A two-helix minibinder against a Paenimyroides lipocalin-like protein

The binder covered a largely acidic surface of loops and strands, dotted with a few exposed aromatic and aliphatic side chains. The target was a lipocalin-like domain-containing protein from Paenimyroides, possibly just one domain of it, and the binder was a 65-residue pair of helices. Every structure and effect described here was computed, not measured.

Target sequence: MKKVLLLLVAVSFSFVSCDKNDDNQVAEVSPIHGKWEVKSFNAEATVNGTPIPDEDLDFENVIGTVFEFKAGNTIAITTFDDFEEKWTTDTGTYVYYPSENKIDCTMTDVEDGTKYTQTMNIKLLNATNYNFNVTEEEKDGGDIYKLSMDINCEKVK

Starting binder: SAAIKEVRRVWREEVEERREEFREAMAEAREEGPEAEGKVLMDYLDSLDELLEDSKEIVREIRAQ

Co-folded model of the target and the binder:
Amino acid sequence: MKKVLLLLVAVSFSFVSCDKNDDNQVAEVSPIHGKWEVKSFNAEATVNGTPIPDEDLDFENVIGTVFEFKAGNTIAITTFDDFEEKWTTDTGTYVYYPSENKIDCTMTDVEDGTKYTQTMNIKLLNATNYNFNVTEEEKDGGDIYKLSMDINCEKVK
Amino acid sequence: SAAIKEVRRVWREEVEERREEFREAMAEAREEGPEAEGKVLMDYLDSLDELLEDSKEIVREIRAQ
Repeated sequence: MKKVLLLLVAVSFSFVSCDKNDDNQVAEVSPIHGKWEVKSFNAEATVNGTPIPDEDLDFENVIGTVFEFKAGNTIAITTFDDFEEKWTTDTGTYVYYPSENKIDCTMTDVEDGTKYTQTMNIKLLNATNYNFNVTEEEKDGGDIYKLSMDINCEKVK
Repeated sequence: SAAIKEVRRVWREEVEERREEFREAMAEAREEGPEAEGKVLMDYLDSLDELLEDSKEIVREIRAQ
């Protein structure tokens, strides 16, 4: 997580606008509601087309991360914070686009107030499994960074 | 904790310095070819690993007080 986060988080966050021109209706019972724990993941990354070795993509503490999608379009993400050496919880909001198979999240880091965004591209969503992909591309100083992570979660209880 | 927040702030600043150094080194390496680019990338990633571990050690010292 740390090396990849540094590629992503050294980030110019594009502002995520909540002023979309249409609101999709969310079903009264959303299939995404609940707690989801990461059980496995796979990451691939390049810098200027050069692959980052798999051994540098074996991130610590990704397994065990929890995503909680709540009513009122709120989300909590519990991740391991290397500085506090404990699991900490960021909070934010999400928008679920079932017809596009994606979820857009806008989060605030609980430790320093930094805002960040994330799009989850849904691969599988049912009563017990939530699998999604995240991709990021950043251009910085003539360099092109790309990351793709497949993240596989199971429903908690 | 204010002390741990300061470590995090300093760490972010140092990451940005490493990134600036990486951009300059990569610009030169692109003219040399893929092997040079690969070395610059791996050196950069190694330096970030060291920076994070150093920062975590500082946090551990703060907590031990």

Each round made one or more replacements in the parent sequence, meaning the best design up to that point, and was judged against it.

The first round made F22H in helix 1, where the binder's phenylalanine had rested against the target's Tyr145. After this replacement, the binder was predicted to bind more tightly. His22 formed a hydrogen bond to Tyr145, so a polar ring probably suited the tyrosine better than a purely hydrophobic one. F22H was carried forward.

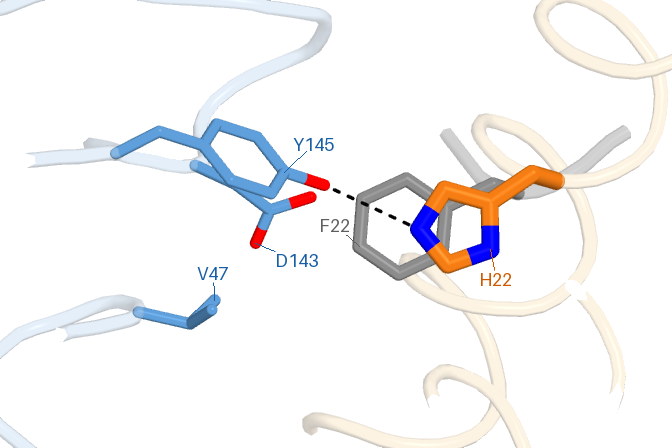
F22H, with the old side chain in gray, the new one in orange, and the target's Val47, Asp143 and Tyr145 in blue. These views use one predicted model apiece and draw its polar contacts as dashes; some don't hold up in repeat predictions, and the text doesn't count them.

One turn along, M26R replaced a methionine lying against the target's Asp143. In the model, it appeared to enhance binding greatly. Arg26 made a salt bridge with Asp143, and giving that carboxylate a positive partner in place of a greasy neighbor was the likely reason. M26R joined the parent sequence.

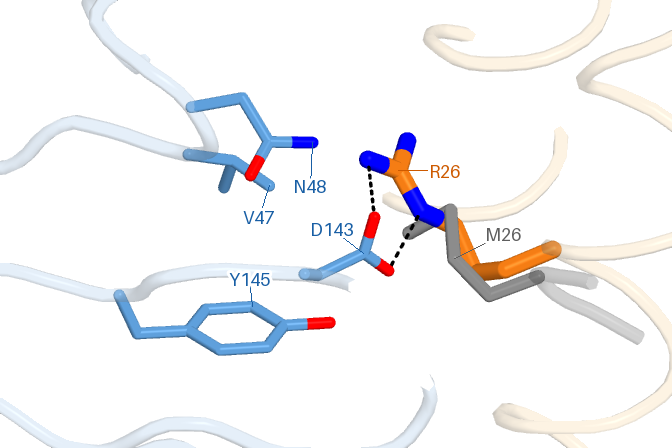
M26R near the target's Val47, Asn48, Asp143 and Tyr145.

W11Y changed a helix 1 tryptophan that leaned on Phe83, in a target loop. Its predicted effect on binding was neutral. Tyr11 still touched Phe83, suggesting that a smaller aromatic ring could do the same job. The parent sequence kept tryptophan.

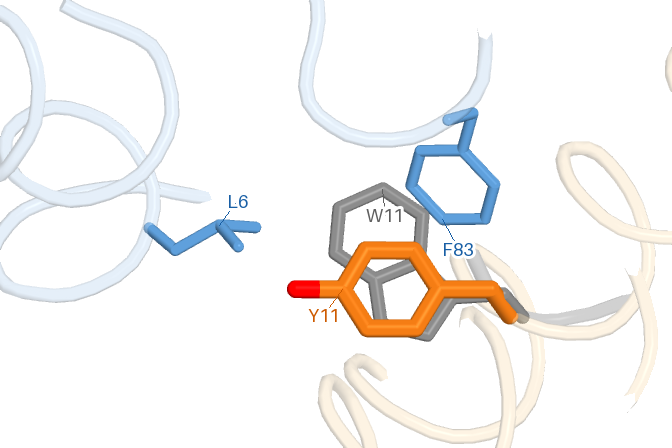
W11Y beside the target's Leu6 and Phe83.

In helix 2, D49Y removed an aspartate that paired with the target's Lys3 but also sat near its like-charged Asp58. Predicted binding went down. Tyr49 found no lasting partner, so losing the salt bridge probably cost more than relieving the repulsion gained. The replacement was dropped.

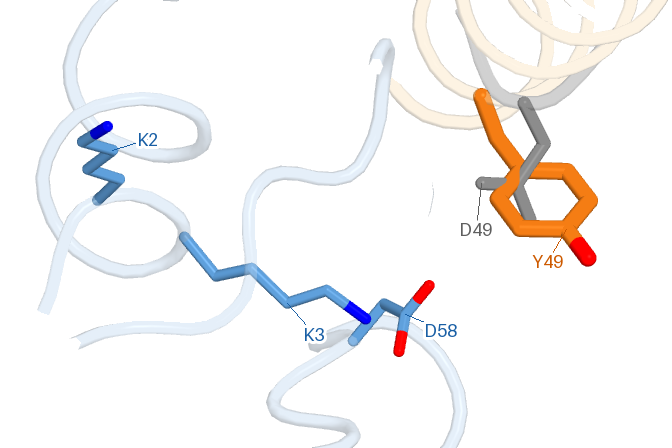
D49Y with the target's Lys2, Lys3 and Asp58.

The next round combined W11V, at the tryptophan on the target's Phe83, with E53A, at a helix 2 glutamate that had no regular target contact. The binder bearing both was predicted to underperform the parent sequence. Neither new residue held on to the target, and the binder's Leu52 also lost Phe83. Valine may have been too short to reach where tryptophan and tyrosine had, though E53A could have contributed. Neither was kept.

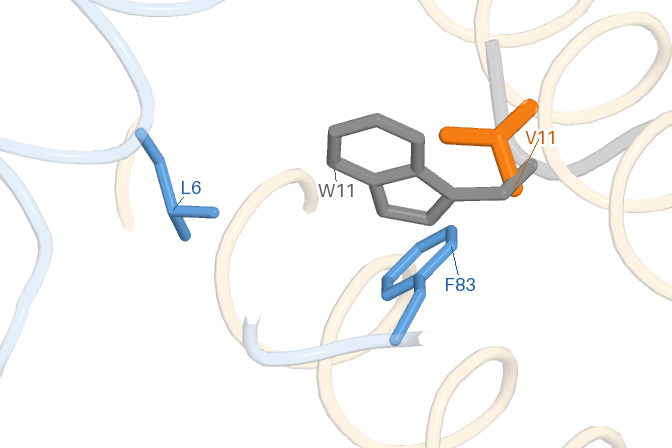
W11V beside the target's Leu6 and Phe83.

L52H and R63Y were made together in helix 2. The binder's Leu52 had touched the target's Phe83, while its Arg63 had bonded to both the backbone and the carboxylate of the target's Glu84. What the pair did was sharply reduce predicted binding. The model could not place this binder reliably, so there were no new contacts to interpret. Disturbed packing around Phe83 and a lost charge pair were both possible causes, and the variant was discarded.

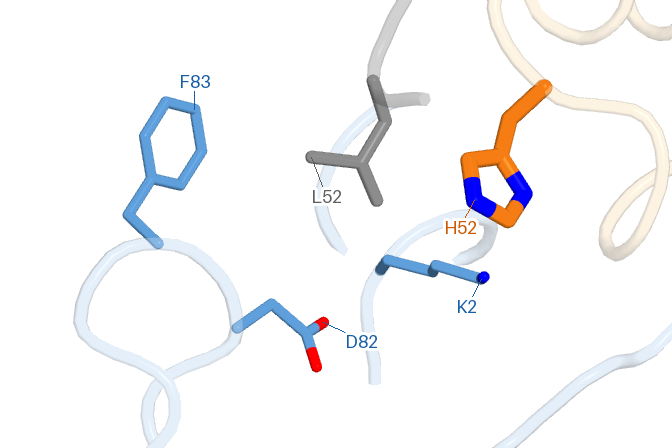
L52H, laid onto the earlier design's pose, with the target's Lys2, Asp82 and Phe83.

R19M removed a helix 1 salt bridge to the target's Glu138, and its companion L52V shortened the leucine on the target's Phe83. After these replacements, the binder was expected to bind far more loosely. Met19 only grazed the target's Asp140, Val52 made no consistent contact, and the hydrogen bond from the binder's His22 disappeared. Both ends of the interface seemed to suffer, so neither replacement could be singled out, and both were dropped.

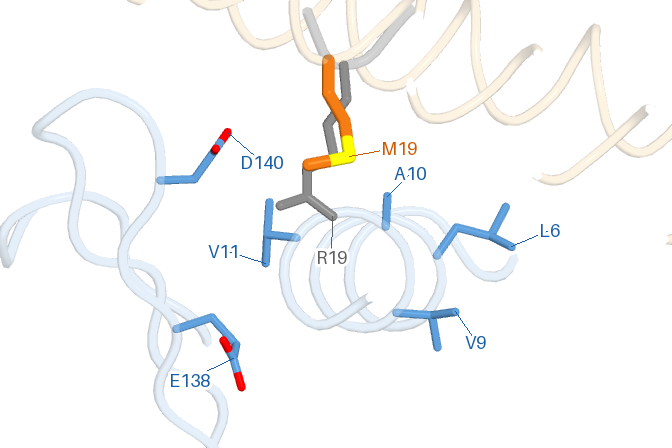
R19M with the target's Leu6, Val9, Ala10, Val11, Glu138 and Asp140.

R8L came with L45F. In helix 1, Arg8 had paired with the target's Asp81 and lain against its Phe83 and Glu111; in helix 2, Leu45 had just brushed the target's Asp56. As modeled, the pair appeared to impair binding severely. Leu8 retained Phe83 but could make no salt bridge, while Phe45 met the target's Ile52 and the binder's Leu41 lost that contact. Either the missing charge or the crowding might have been responsible. The parent sequence stood.

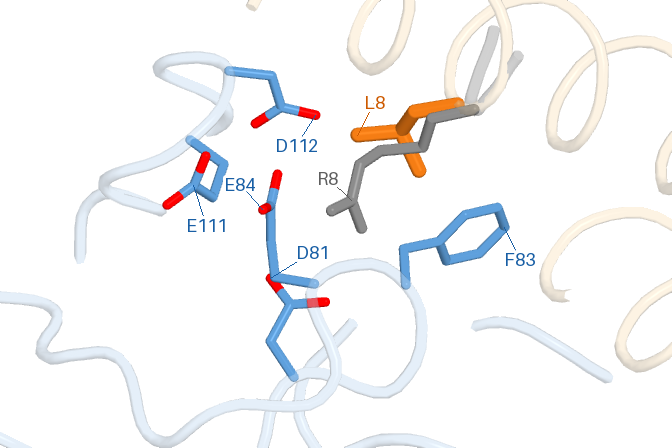
R8L among the target's Asp81, Phe83, Glu84, Glu111 and Asp112.

R12Y replaced a helix 1 arginine that formed a salt bridge with Asp112, in a target loop. The computed effect on binding was neutral. Tyr12 made a hydrogen bond to the same aspartate, and a few contacts appeared elsewhere around the target's Phe83 and Glu84. A neutral donor therefore seemed adequate here, but it was not adopted.

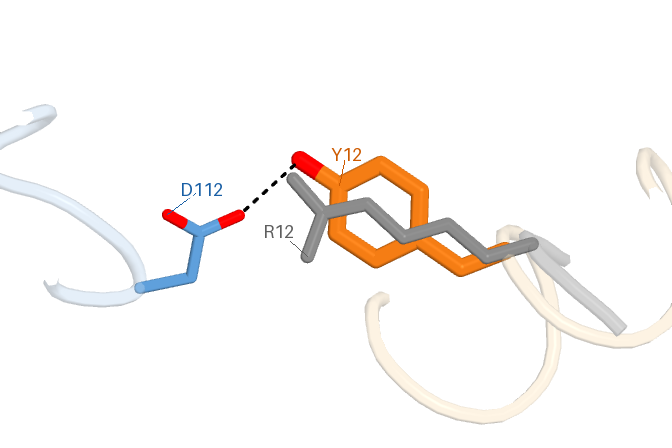
R12Y facing the target's Asp112.

R30M took away a helix 1 salt bridge to the target's Asp143, and was paired with L45F, again at the leucine brushing the target's Asp56. Predicted binding fell steeply. Met30 had no stable partner, and Phe45 again took over the target's Ile52 from the binder's Leu41. L45F had now appeared in two poor variants, but each had also lost an arginine, so its own cost stayed uncertain. Neither replacement was retained.

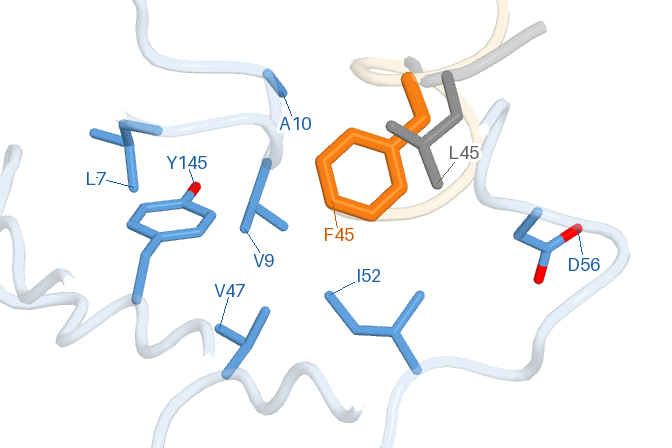
L45F with the target's Leu7, Val9, Ala10, Val47, Ile52, Asp56 and Tyr145.

R8F and R23K altered two helix 1 arginines. Arg8 had engaged the target's Asp81, Phe83 and Glu111, and Arg23 had paired with its Asp140 while resting on Gly141. The binder bearing both was predicted to fall far short of the parent sequence, and no trustworthy arrangement of the complex emerged. Since lysine preserved the charge at position 23, position 8 was the more natural suspect, although lysine's shorter reach might also have mattered. Both were set aside.

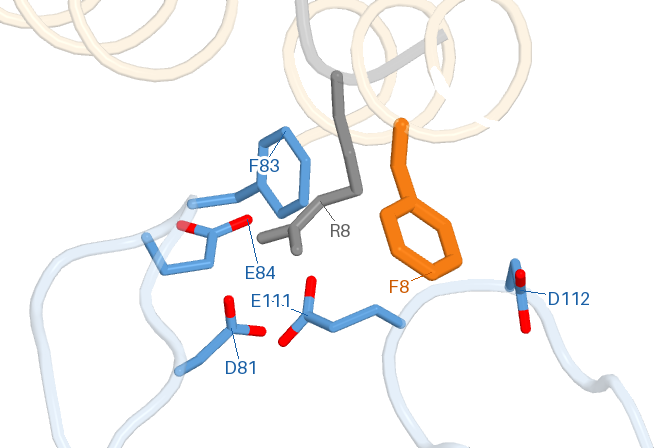
R8F among the target's Asp81, Phe83, Glu84, Glu111 and Asp112.

V7L and R12K were conservative replacements in helix 1, at a valine touching the target's Phe83 and the arginine paired with its Asp112. Together they boosted predicted binding. Leu7 and Lys12 kept the same partners. Elsewhere, the binder's Ile4 and Arg8 gained the target's Glu84, and its Lys56 reached Phe83, but those same contacts had accompanied R12Y without benefit. The larger leucine may have fitted Phe83 more snugly, though its share could not be separated. Both entered the parent sequence.

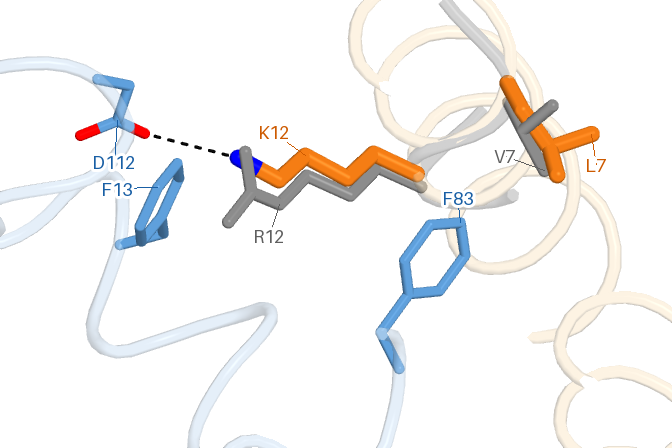
R12K and V7L with the target's Phe13, Phe83 and Asp112.

E37F put a ring in place of a helix 2 glutamate that had no persistent contact with the target. After the replacement, the binder was predicted to bind more loosely. Phe37 nevertheless touched the target's Val47 and Asp143, and the binder's Arg26 gained bonds to the target's Asp140. The contacts did not explain the decline, a reminder that more of them need not mean a better design. Glutamate stayed.

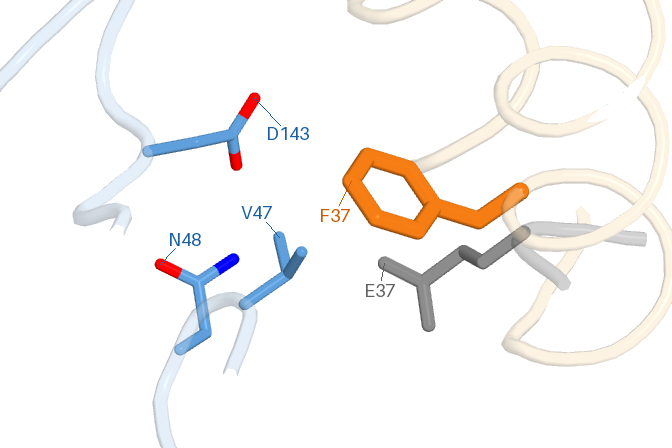
E37F near the target's Val47, Asn48 and Asp143.

R63A trimmed the arginine at the end of helix 2, which had bonded to the target's Glu84 while sitting near its positive Lys86. In the model, binding appeared essentially unaffected. Ala63 lost those contacts, so attraction and repulsion may have roughly canceled. This hinted that L52H had caused the earlier collapse with R63Y, although tyrosine could behave differently from alanine. The parent sequence was unchanged.

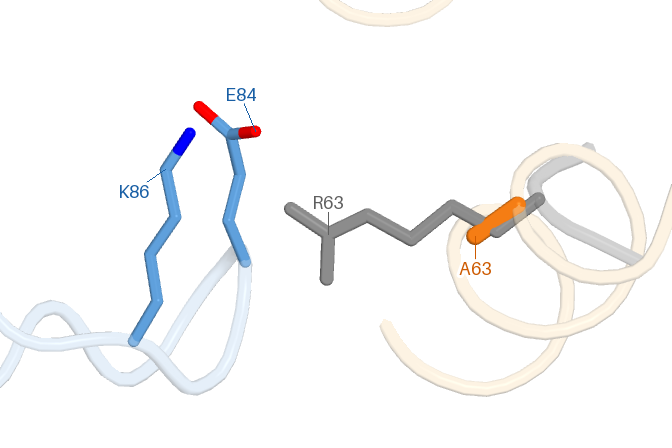
R63A beside the target's Glu84 and Lys86.

M42R and S55N, both in helix 2, replaced a methionine against the target's Asp56 and a serine against its Phe83. Their predicted effect on binding was an improvement. Arg42 and Asn55 touched the same partners as before, so the contacts offered no clear explanation. A positive charge near Asp56 might have helped even without a salt bridge, as might a larger side chain beside Phe83. Both were carried forward.

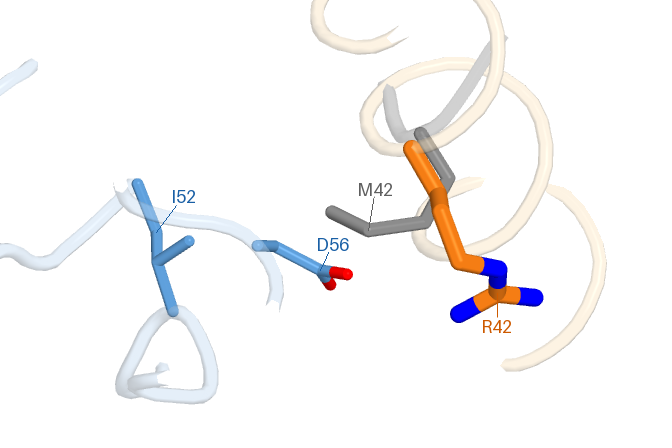
M42R with the target's Ile52 and Asp56.

R8H and R23F returned to two helix 1 arginines. Arg8 now formed salt bridges with the target's Asp81, Glu84 and Glu111, and Arg23 still paired with its Asp140. Predicted binding dropped sharply. His8 touched only the target's Phe83, and Phe23 lay on its Asp140 and Gly141. The rings apparently could not make up for the lost charge pairs, even though the binder's Arg42 gained a salt bridge to the target's Asp56. Neither was kept.

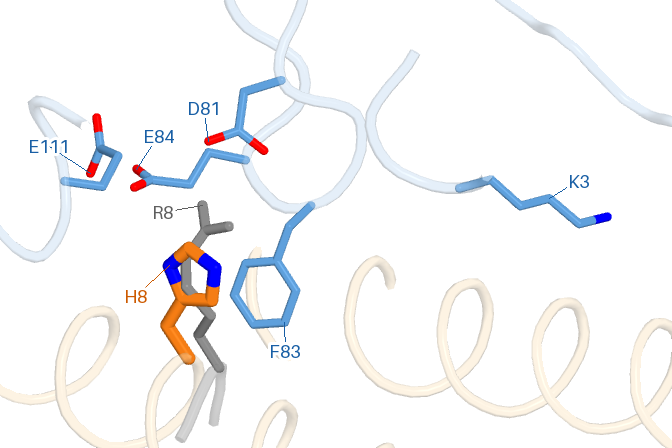
R8H with the target's Lys3, Asp81, Phe83, Glu84 and Glu111.

The best design overall carried V7L, R12K, F22H, M26R, M42R and S55N. It was predicted to bind far better than the starting binder, with a confidently modeled interface.

Final binder: SAAIKELRRVWKEEVEERREEHREARAEAREEGPEAEGKVLRDYLDSLDELLEDNKEIVREIRAQ

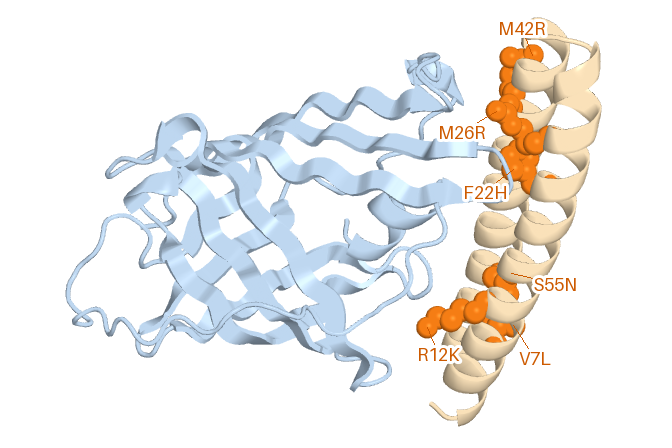
The whole final complex, with the target in pale blue, the binder in pale orange, and side chains that differ from the start as orange spheres.

Above all, the predictions favored positive side chains along helix 1, facing the target's carboxylates. The clearest case was the binder's Arg26 against the target's Asp143. Arginines at binder positions 8, 19, 23 and 30 also seemed worth keeping, opposite the target's Asp81 cluster, Glu138, Asp140 and Asp143, although each was only ever replaced alongside another residue. Binder position 22 preferred histidine, able to hydrogen-bond to the target's Tyr145, while position 12 accepted arginine, lysine or tyrosine against the target's Asp112.

Around the target's Phe83, the predictions favored substantial hydrophobic side chains on the binder: an aromatic at 11, leucine at 52 and, with less certainty, leucine at 7. Binder Arg42 and Asn55 helped as a pair, Asp49 was better retained opposite the target's Lys3, and Arg63 was dispensable. The models argued against neutralizing the helix 1 arginines other than Arg12, shrinking the side chains around Phe83, or adding aromatic bulk at binder positions 37, 49 and possibly 45.